The starting design was an antibody Fv that sat across the strands of a thioesterase domain-containing protein and reached into the adjoining loops. All structures and binding effects described here were computed, and none was measured.

Target sequence: MIFPKNLSLDTLNQFGKGNMLEHLGIVFTKIGDDFIEATMPVDQRTKQPFGLLHGGASVVLAETLGSVASSCCVDPAKQYCIGLDINANHIKAVRDGLVRGIATPIHLGKKTHVWEIKILTEEDQLACISRITMAVLDKKS

Starting design: VH: QVQLVQSGAEVKKPGASVKVSCKASGYKFEKYDINWVRQAPGQGLEWMGEIDKNSNRKYYDEKFQGRVTMTRDTSISTAYMELSRLRSDDTAVYYCARSRFKDGYAMDYWGQGTTVTVSS VL: DIQMTQSPSFLSASVGDRVTITCRASQSIYYFLAWYQQKPEKAPKRLIYKTDKLDSGVPSRFSGSGSGTEFTLTISSLQPEDFATYYCQQVIIQPYTFGQGTKLEIK

Co-folded model of the target and the binder:
């Protein structure tokens, strides 16, 4: 298990209050041994002008998942994580309902983390594939 | 014709382990998650955890962490739940049930239940 | 964890009555709420998923409504076969918690 044993969804979702995550309706829904899952609605908050899920909204979901997953893999008393690079390929258009994002580790190094994020439709079809690189930095004492 | 057929009733002593099987038929097993839910005599339903359709992803309620293992074998369309270090308050009917994200993870078909009795 | 509170815990009603069972979540669950019916010594049966979607084969006298934190199961004209225990469940944030149940008895 790459996450702390006491990590809870209530804790993760509390961080989403009062910011962009709440505004876009992003909700963490699963913590597994080596993954975190969150959902995001496809509605007026996340749609682009033609009524489809905005590619940028998918990137917000992917960034959120990678950043949160990385932060959960370090001791917050000693280290913190910041995003370095994210890419995304948008595959299937989505018109309504929810999407779910699943972050799994590609690399968990001492100085960098790399996560894969798959964003899936309700029919489990790939809507977006993303990779994020996180820098792991030491806190000053 | 969707069916989830569970293994038979078990009587166990405290400290033992039990492994309940759930054999699926009538649908593509690999397209659904399997949930486990228990119900103590005269009590309500208690969700225990799931093993999703990708067998490396599973979630256990913290109440069962360290005592429960959920597995699945797609080649025989069968899911398993093993509960160790049994206590008298683990006496319950144990259900398997399938779910998928399209239905909002709600469980549409349930097994018949497996009674596990833990007698001191 | 999300707490699910059903009201009432027990309900006594006559055939033909309109009955309403409510379910409150401790935080928003959007529309990810399911309703189940359970008869004695039987596995639960799903009635409704996603708040208001009726399962195939469930009579149209059953309906669901609500959003966010407040949800309702309604039986518009109670039939003899409807006397059972009813459970709500939130199904978006694991662990997928159930309400405590509502036992519906014949008056």
């Amino acid at each position: 298990m790459i996450f702390p044993k006491n990590l809870s969804l209530d804790t993760l979702n509390q961080f989403g209050k009062g910011n962009m995550l709440e505004h876009l309706g992003i909700v963490f829904t699963k913590i597994g041994d080596d993954f975190i899952e969150a959902t995001m609605p496809v509605d007026q908050r996340t749609k682009q002008p033609f009524g489809l899920l905005h590619g940028g909204a998918s990137v917000v979901l992917a960034e959120t998942l990678g950043s949160v997953a990385s932060s959960c893999c370090v001791d917050p008393a000693k280290q913190y994580c910041i995003g370095l690079d994210i890419n995304a390929n948008h595959i299937k258009a989505v018109r309504d309902g929810l999407v779910r994002g699943i972050a799994t580790p590609i690399h968990l190094g001492k100085k960098t983390h790399v996560w894969e994020i798959k964003i899936l439709t309700e029919e489990d079809q790939l809507a977006c594939i993303s990779r994020i690189t996180m820098a792991v930095l030491d806190k000053k004492s | 014709q969707v069916q989830l057929v569970q293994s038979g009733a078990e009587v166990k002593k405290p400290g033992a382990s039990v492994k309940v099987s759930c054999k699926a038929s009538g649908y593509k097993f690999e397209k659904y998650d399997i949930n486990w839910v228990r119900q103590a005599p005269g009590q309500g339903l208690e969700w225990m955890g799931e093993i999703d359709k990708n067998s490396n992803r599973k979630y256990y309620d913290e109440k069962f962490q360290g005592r429960v293992t959920m597995t699945r074998d797609t080649s025989i369309s069968t899911a398993y739940m093993e509960l160790s270090r049994l206590r008298s308050d683990d006496t319950a009917v144990y259900y398997c049930a399938r779910s998928r994200f399209k239905d909002g993870y709600a469980m549409d078909y349930w097994g018949q239940g497996t009674t596990v009795t833990v007698s001191s | 964890d999300i707490q699910m509170t059903q009201s009432p815990s027990f309900l006594s009603a006559s055939v033909g009555d309109r009955v309403t069972i409510t379910c409150r979540a401790s935080q928003s669950i959007y529309y990810f709420l399911a309703w189940y019916q359970q008869k004695p010594e039987k596995a639960p049966k799903r009635l409704i998923y996603k708040t208001d979607k009726l399962d195939s084969g469930v009579p149209s006298r059953f309906s669901g409504s609500g959003s966010g934190t407040e949800f309702t199961l309604t039986i518009s004209s109670l039939q003899p076969e409807d006397f059972a225990t009813y459970y709500c469940q939130q199904v978006i944030i694991q662990p997928y918690t159930f309400g405590q149940g509502t036992k519906l008895e014949i008056k």

Numbering is sequential along each chain; H: and L: mark the binder's heavy and light chains, and target residues have no prefix. L:Y30, L:F32, L:I92 and L:I93 covered a largely nonpolar patch including L9, V27, T29 and L98, while H:F101 lay against T39, L98, R100 and E122. Salt bridges joined H:D33 and H:E50 to K30, H:K53 to D124, and L:K50 to E122. Each step modified the best design so far, called the reference, and was compared with it.

The first step, L:Y30->T/L:Q94->D, was computed to be strongly unfavorable. Threonine lost the tyrosine's packing against V27 and P41 and its hydrogen bond to the G25 backbone. L:D94 stayed against K30 and gained a backbone hydrogen bond with T29, but the H:D33 salt bridge disappeared. Either substitution could have been responsible.

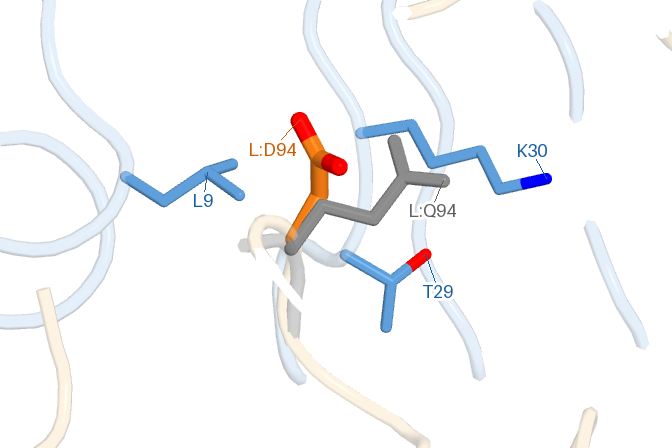
L:Q94->D beside L9, T29 and K30, with the old side chain gray, the new one orange and target residues blue. Dashes in these pictures mark polar contacts in a single prediction; the discussion ignores those that don't recur across predictions.

Step 2, L:I92->Y, gave a better predicted binder and became the reference. Isoleucine had touched only T29, whereas tyrosine spread over V27, T29, T39 and L98 and hydrogen-bonded to T39. A broad ring with a polar tip probably suited this mixture of aliphatic side chains and threonines.

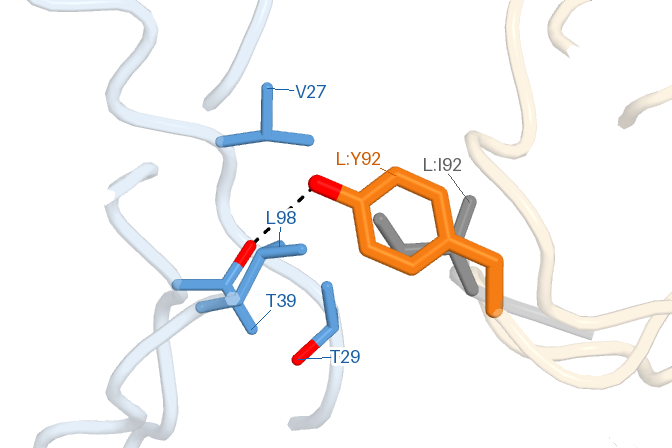
L:I92->Y with V27, T29, T39 and L98.

In step 3, H:Y105->W/L:Q94->N produced a much poorer predicted binder. Tryptophan rested against K30 and R100 but, lacking a hydroxyl, lost the tyrosine's hydrogen bonds to E37 and R100. The shorter L:N94 gave up both K30 and the backbone bond that glutamine made with T29 in the reference.

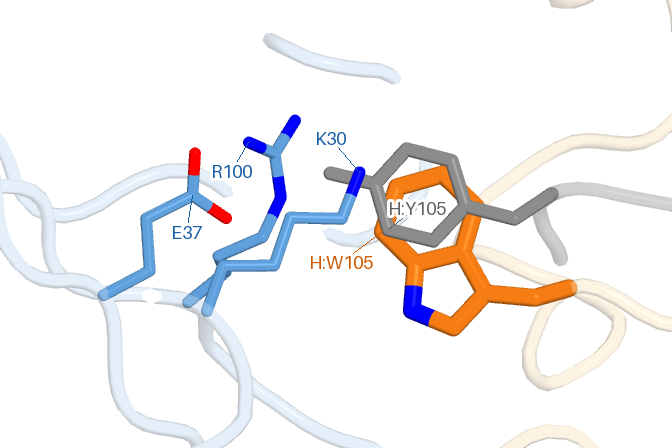
H:Y105->W with K30, E37 and R100.

H:Y105->W/L:I93->F, in step 4, was computed to be unfavorable. The hydrogen bonds to E37 and R100 were again lost, suggesting that a larger ring could not replace them. L:F93 kept V27 but exchanged L9 for T29, and neighboring L:Q94 lost its backbone bond, so the cost may have been shared.

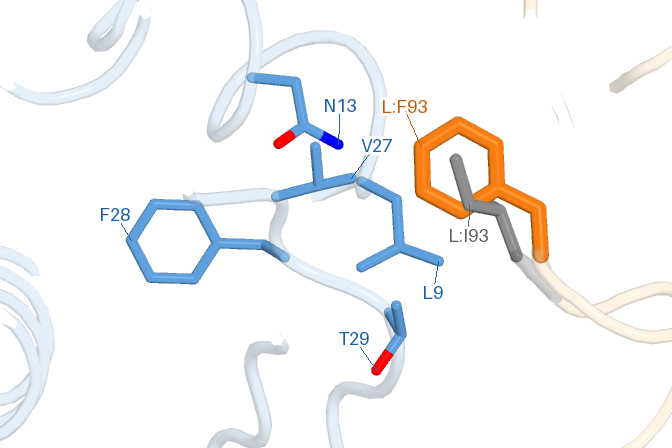
L:I93->F among L9, N13, V27, F28 and T29.

Step 5, H:K53->Y/H:S55->Y, was computed to be about neutral and was not retained. Replacing the lysine removed a positive charge near R100, although H:Y53 found no stable partner. H:Y55 reached F35, I102 and T104, which serine had not, and H:R57 gained a salt bridge to D34. These contacts did not explain the lack of improvement.

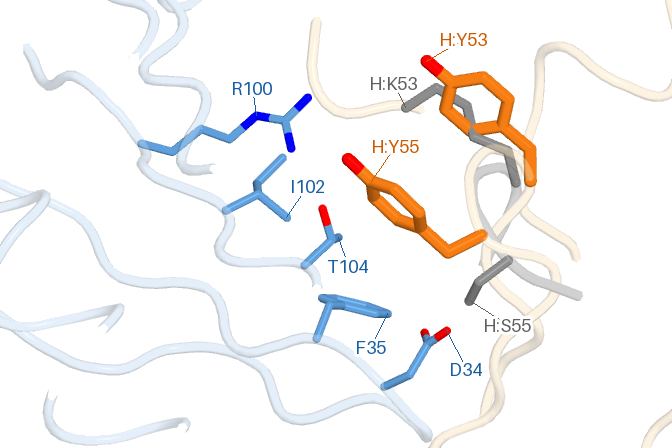
H:K53->Y/H:S55->Y with D34, F35, R100, I102 and T104.

With L:Q94->H/L:Y96->W, step 6 yielded a far poorer predicted binder. Histidine remained against K30 but lost the backbone bond with T29, while tryptophan, like the tyrosine before it, only grazed K30. The added bulk may have disturbed the seating of the loop.

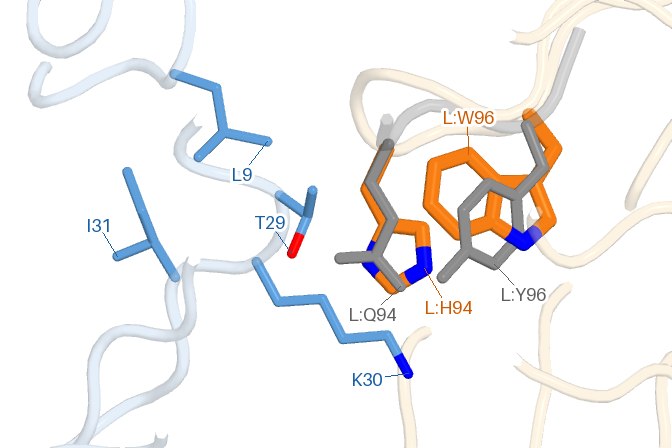
L:Q94->H/L:Y96->W near L9, T29, K30 and I31.

Step 7, H:D33->Y/L:T51->A, was computed to be favorable, and both substitutions were carried forward. H:Y33 merely brushed K30 and R100, and the salt bridges from H:D33 and H:D52 to K30 were lost. Neither L:T51 nor L:A51 engaged the target steadily. The contacts left the gain unexplained, though K30 evidently did not need so many acidic partners.

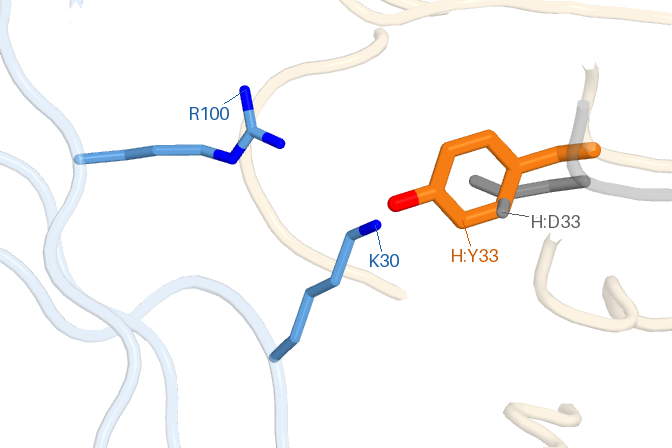
H:D33->Y beside K30 and R100.

In step 8, H:F101->G/L:Y92->H was computed to be highly unfavorable. Glycine surrendered the phenylalanine's contacts with R100 and E122, and histidine retained only packing against T39. H:Y105 also lost its hold on K30, E37 and R100. Reduced coverage of the strands and a more flexible heavy-chain loop were both plausible causes.

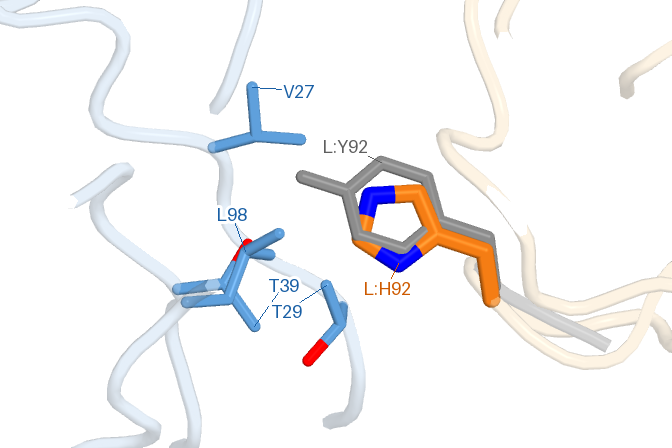
L:Y92->H with V27, T29, T39 and L98.

L:Y30->R/L:F32->W made the design of step 9 a much poorer predicted binder. Arginine reached G25 and V27, hydrogen-bonding to the G25 backbone, where the reference tyrosine had rested on L98. Tryptophan kept L98 and added T39. However, L:Y31 lost its hydrogen bond to E122 and H:Y105 its bond to R100, so the new contacts may have come at the expense of more useful ones.

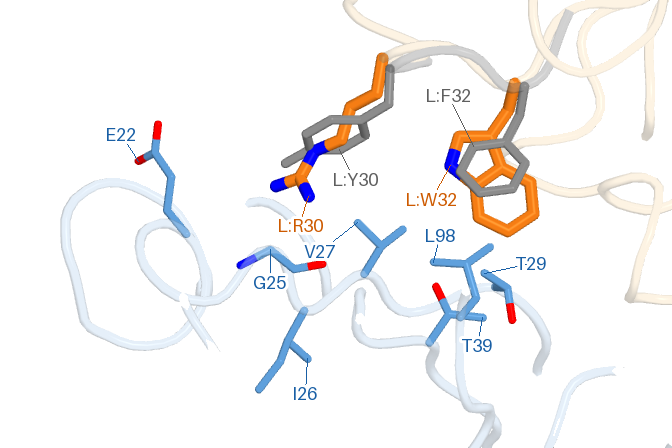
L:Y30->R/L:F32->W near G25, V27, T39 and L98, with the old binder laid onto the new pose.

Step 10, H:Y59->A/H:F101->T, gave a far better predicted binder, which became the reference. Threonine traded the ring's packing against R100 and E122 for contact and a hydrogen bond with D124, a natural partner for a hydroxyl. H:Y59 had made no stable contact, whereas alanine lightly touched I31, G32 and F35. Adjacent H:K58 gained a backbone hydrogen bond with target D33, and H:K53 regained its salt bridge to D124. The smaller side chains may together have allowed a closer approach, outweighing the loss of the bond from H:Y105 to E37.

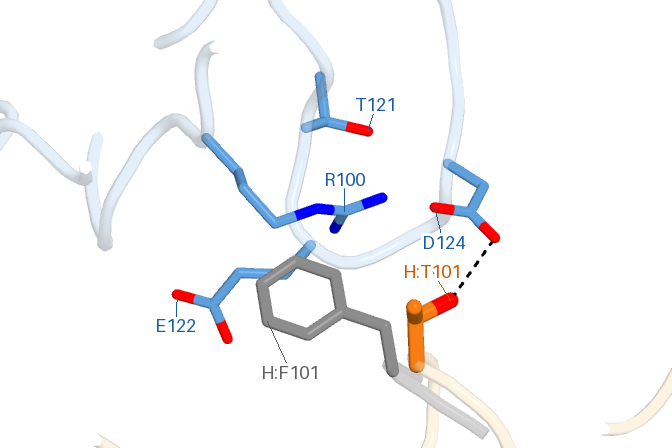
H:F101->T with R100, T121, E122 and D124.

In step 11, H:T101->F/L:Q94->N was computed to be strongly unfavorable. The restored ring lay against R100, T121, E122 and D124 but could not supply the hydrogen bond to D124. Asparagine preserved the backbone bond with T29 while losing K30. Broader packing on this polar patch apparently did not compensate.

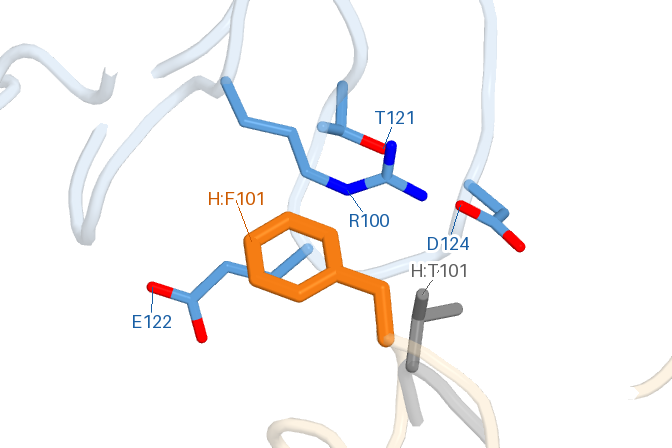
H:T101->F beside R100, T121, E122 and D124.

Step 12 combined H:T101->F/L:I93->F and was a poorer predicted binder. The hydrogen bond to D124 again disappeared, L:F93 kept L9 and V27 but lost T29, and L:Y92 left L98. A new salt bridge from H:R57 to D34 and a backbone bond between H:K102 and E122 seemed insufficient to offset these losses.

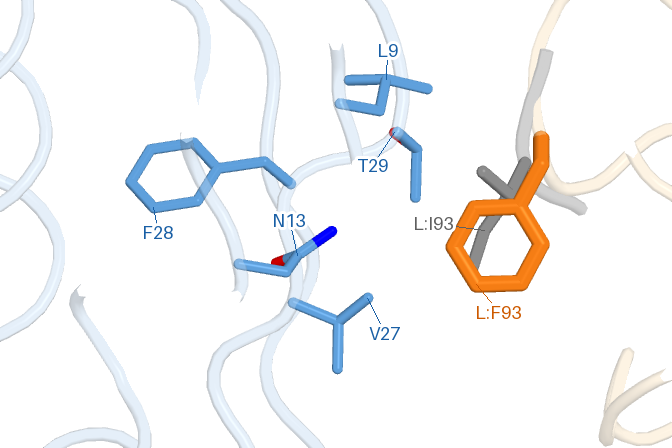
L:I93->F with L9, N13, V27, F28 and T29.

The single substitution of step 13, H:A59->K, was computed to be very unfavorable. Lysine grazed only I31, losing alanine's light contacts with G32 and F35, and L:I93 came away from L9. Together with the earlier tyrosine, this suggested that a large side chain here hindered close approach to the target.

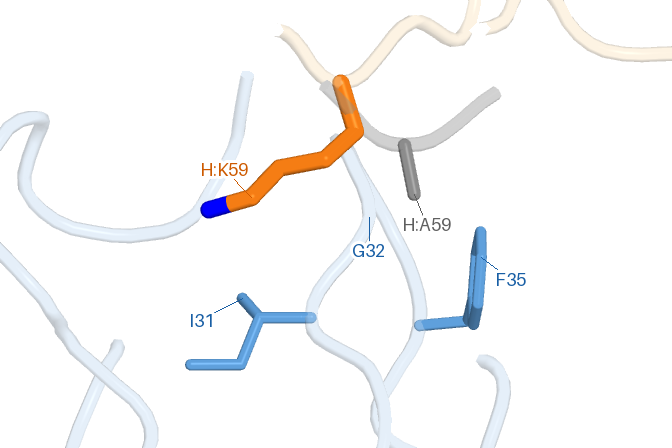
H:A59->K near I31, G32 and F35.

L:Y31->N/L:Q94->N, in step 14, left predicted binding about unchanged, and the reference stood. L:N31 lost the tyrosine's packing and hydrogen bond with E122, while L:N94 lost K30 but kept the backbone bond with T29. Those side-chain contacts appeared dispensable here, so L:Q94->N alone was unlikely to explain the large losses in steps 3 and 11.

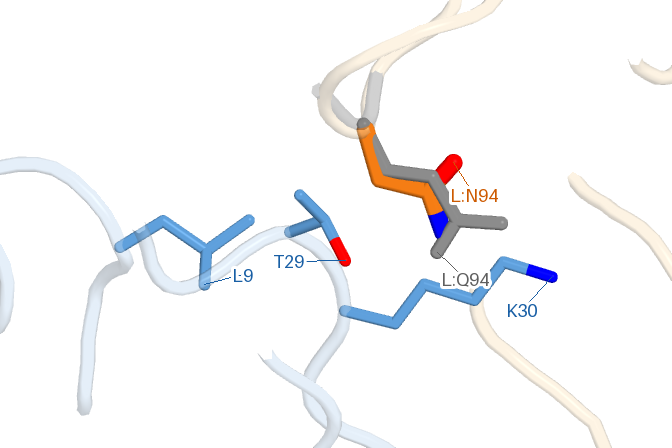
L:Q94->N beside L9, T29 and K30.

Step 15, H:T101->F/L:Y30->Q, resulted in a poorer predicted binder. Phenylalanine returned to R100 and E122 at the expense of the D124 hydrogen bond, and glutamine only skimmed L98, where tyrosine had packed. Every return to phenylalanine had thus fared worse, which pointed to a preference for threonine, although none was tested alone.

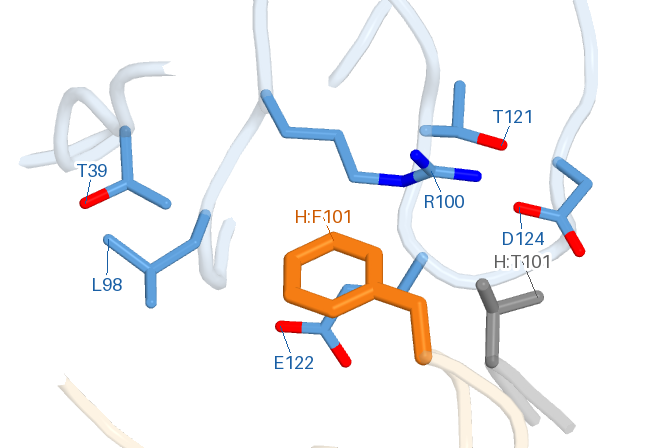
H:T101->F with T39, L98, R100, T121, E122 and D124.

The best design overall was that of step 10, carrying H:D33->Y/H:Y59->A/H:F101->T/L:T51->A/L:I92->Y. It was a far better predicted binder than the starting design, and its interface was modelled with confidence.

Final design: VH: QVQLVQSGAEVKKPGASVKVSCKASGYKFEKYYINWVRQAPGQGLEWMGEIDKNSNRKAYDEKFQGRVTMTRDTSISTAYMELSRLRSDDTAVYYCARSRTKDGYAMDYWGQGTTVTVSS VL: DIQMTQSPSFLSASVGDRVTITCRASQSIYYFLAWYQQKPEKAPKRLIYKADKLDSGVPSRFSGSGSGTEFTLTISSLQPEDFATYYCQQVYIQPYTFGQGTKLEIK

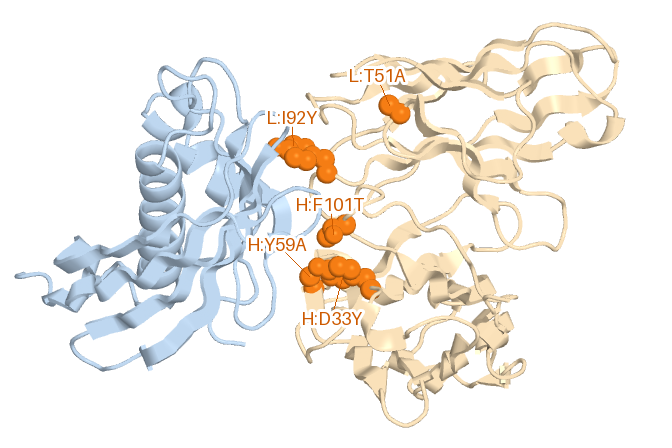
The final complex, with the target pale blue, the binder pale orange and side chains differing from the start as orange spheres.

Against this target, the predictions favored aromatic coverage of the strands and small side chains beside the loops. The clearest evidence, from single substitutions, supported L:Y92, spanning V27, T29, T39 and L98, and the compact H:A59 near I31 and G32. Paired substitutions supported a small hydrogen-bond donor, H:T101, facing D124, the tyrosine H:Y105 against K30 and R100, the aliphatic L:I93 over L9 and V27, and retention of L:Y30 near L98. The backbone bond from L:Q94 to T29 and salt bridges from H:E50 to K30, H:K53 to D124 and L:K50 to E122 also carried the modelled interface. The predictions argued against lysine in place of H:A59 and, less directly, against phenylalanine for H:T101 or L:I93 and tryptophan for H:Y105. Extra packing alone did not reliably improve predicted binding, particularly when it displaced existing hydrogen bonds.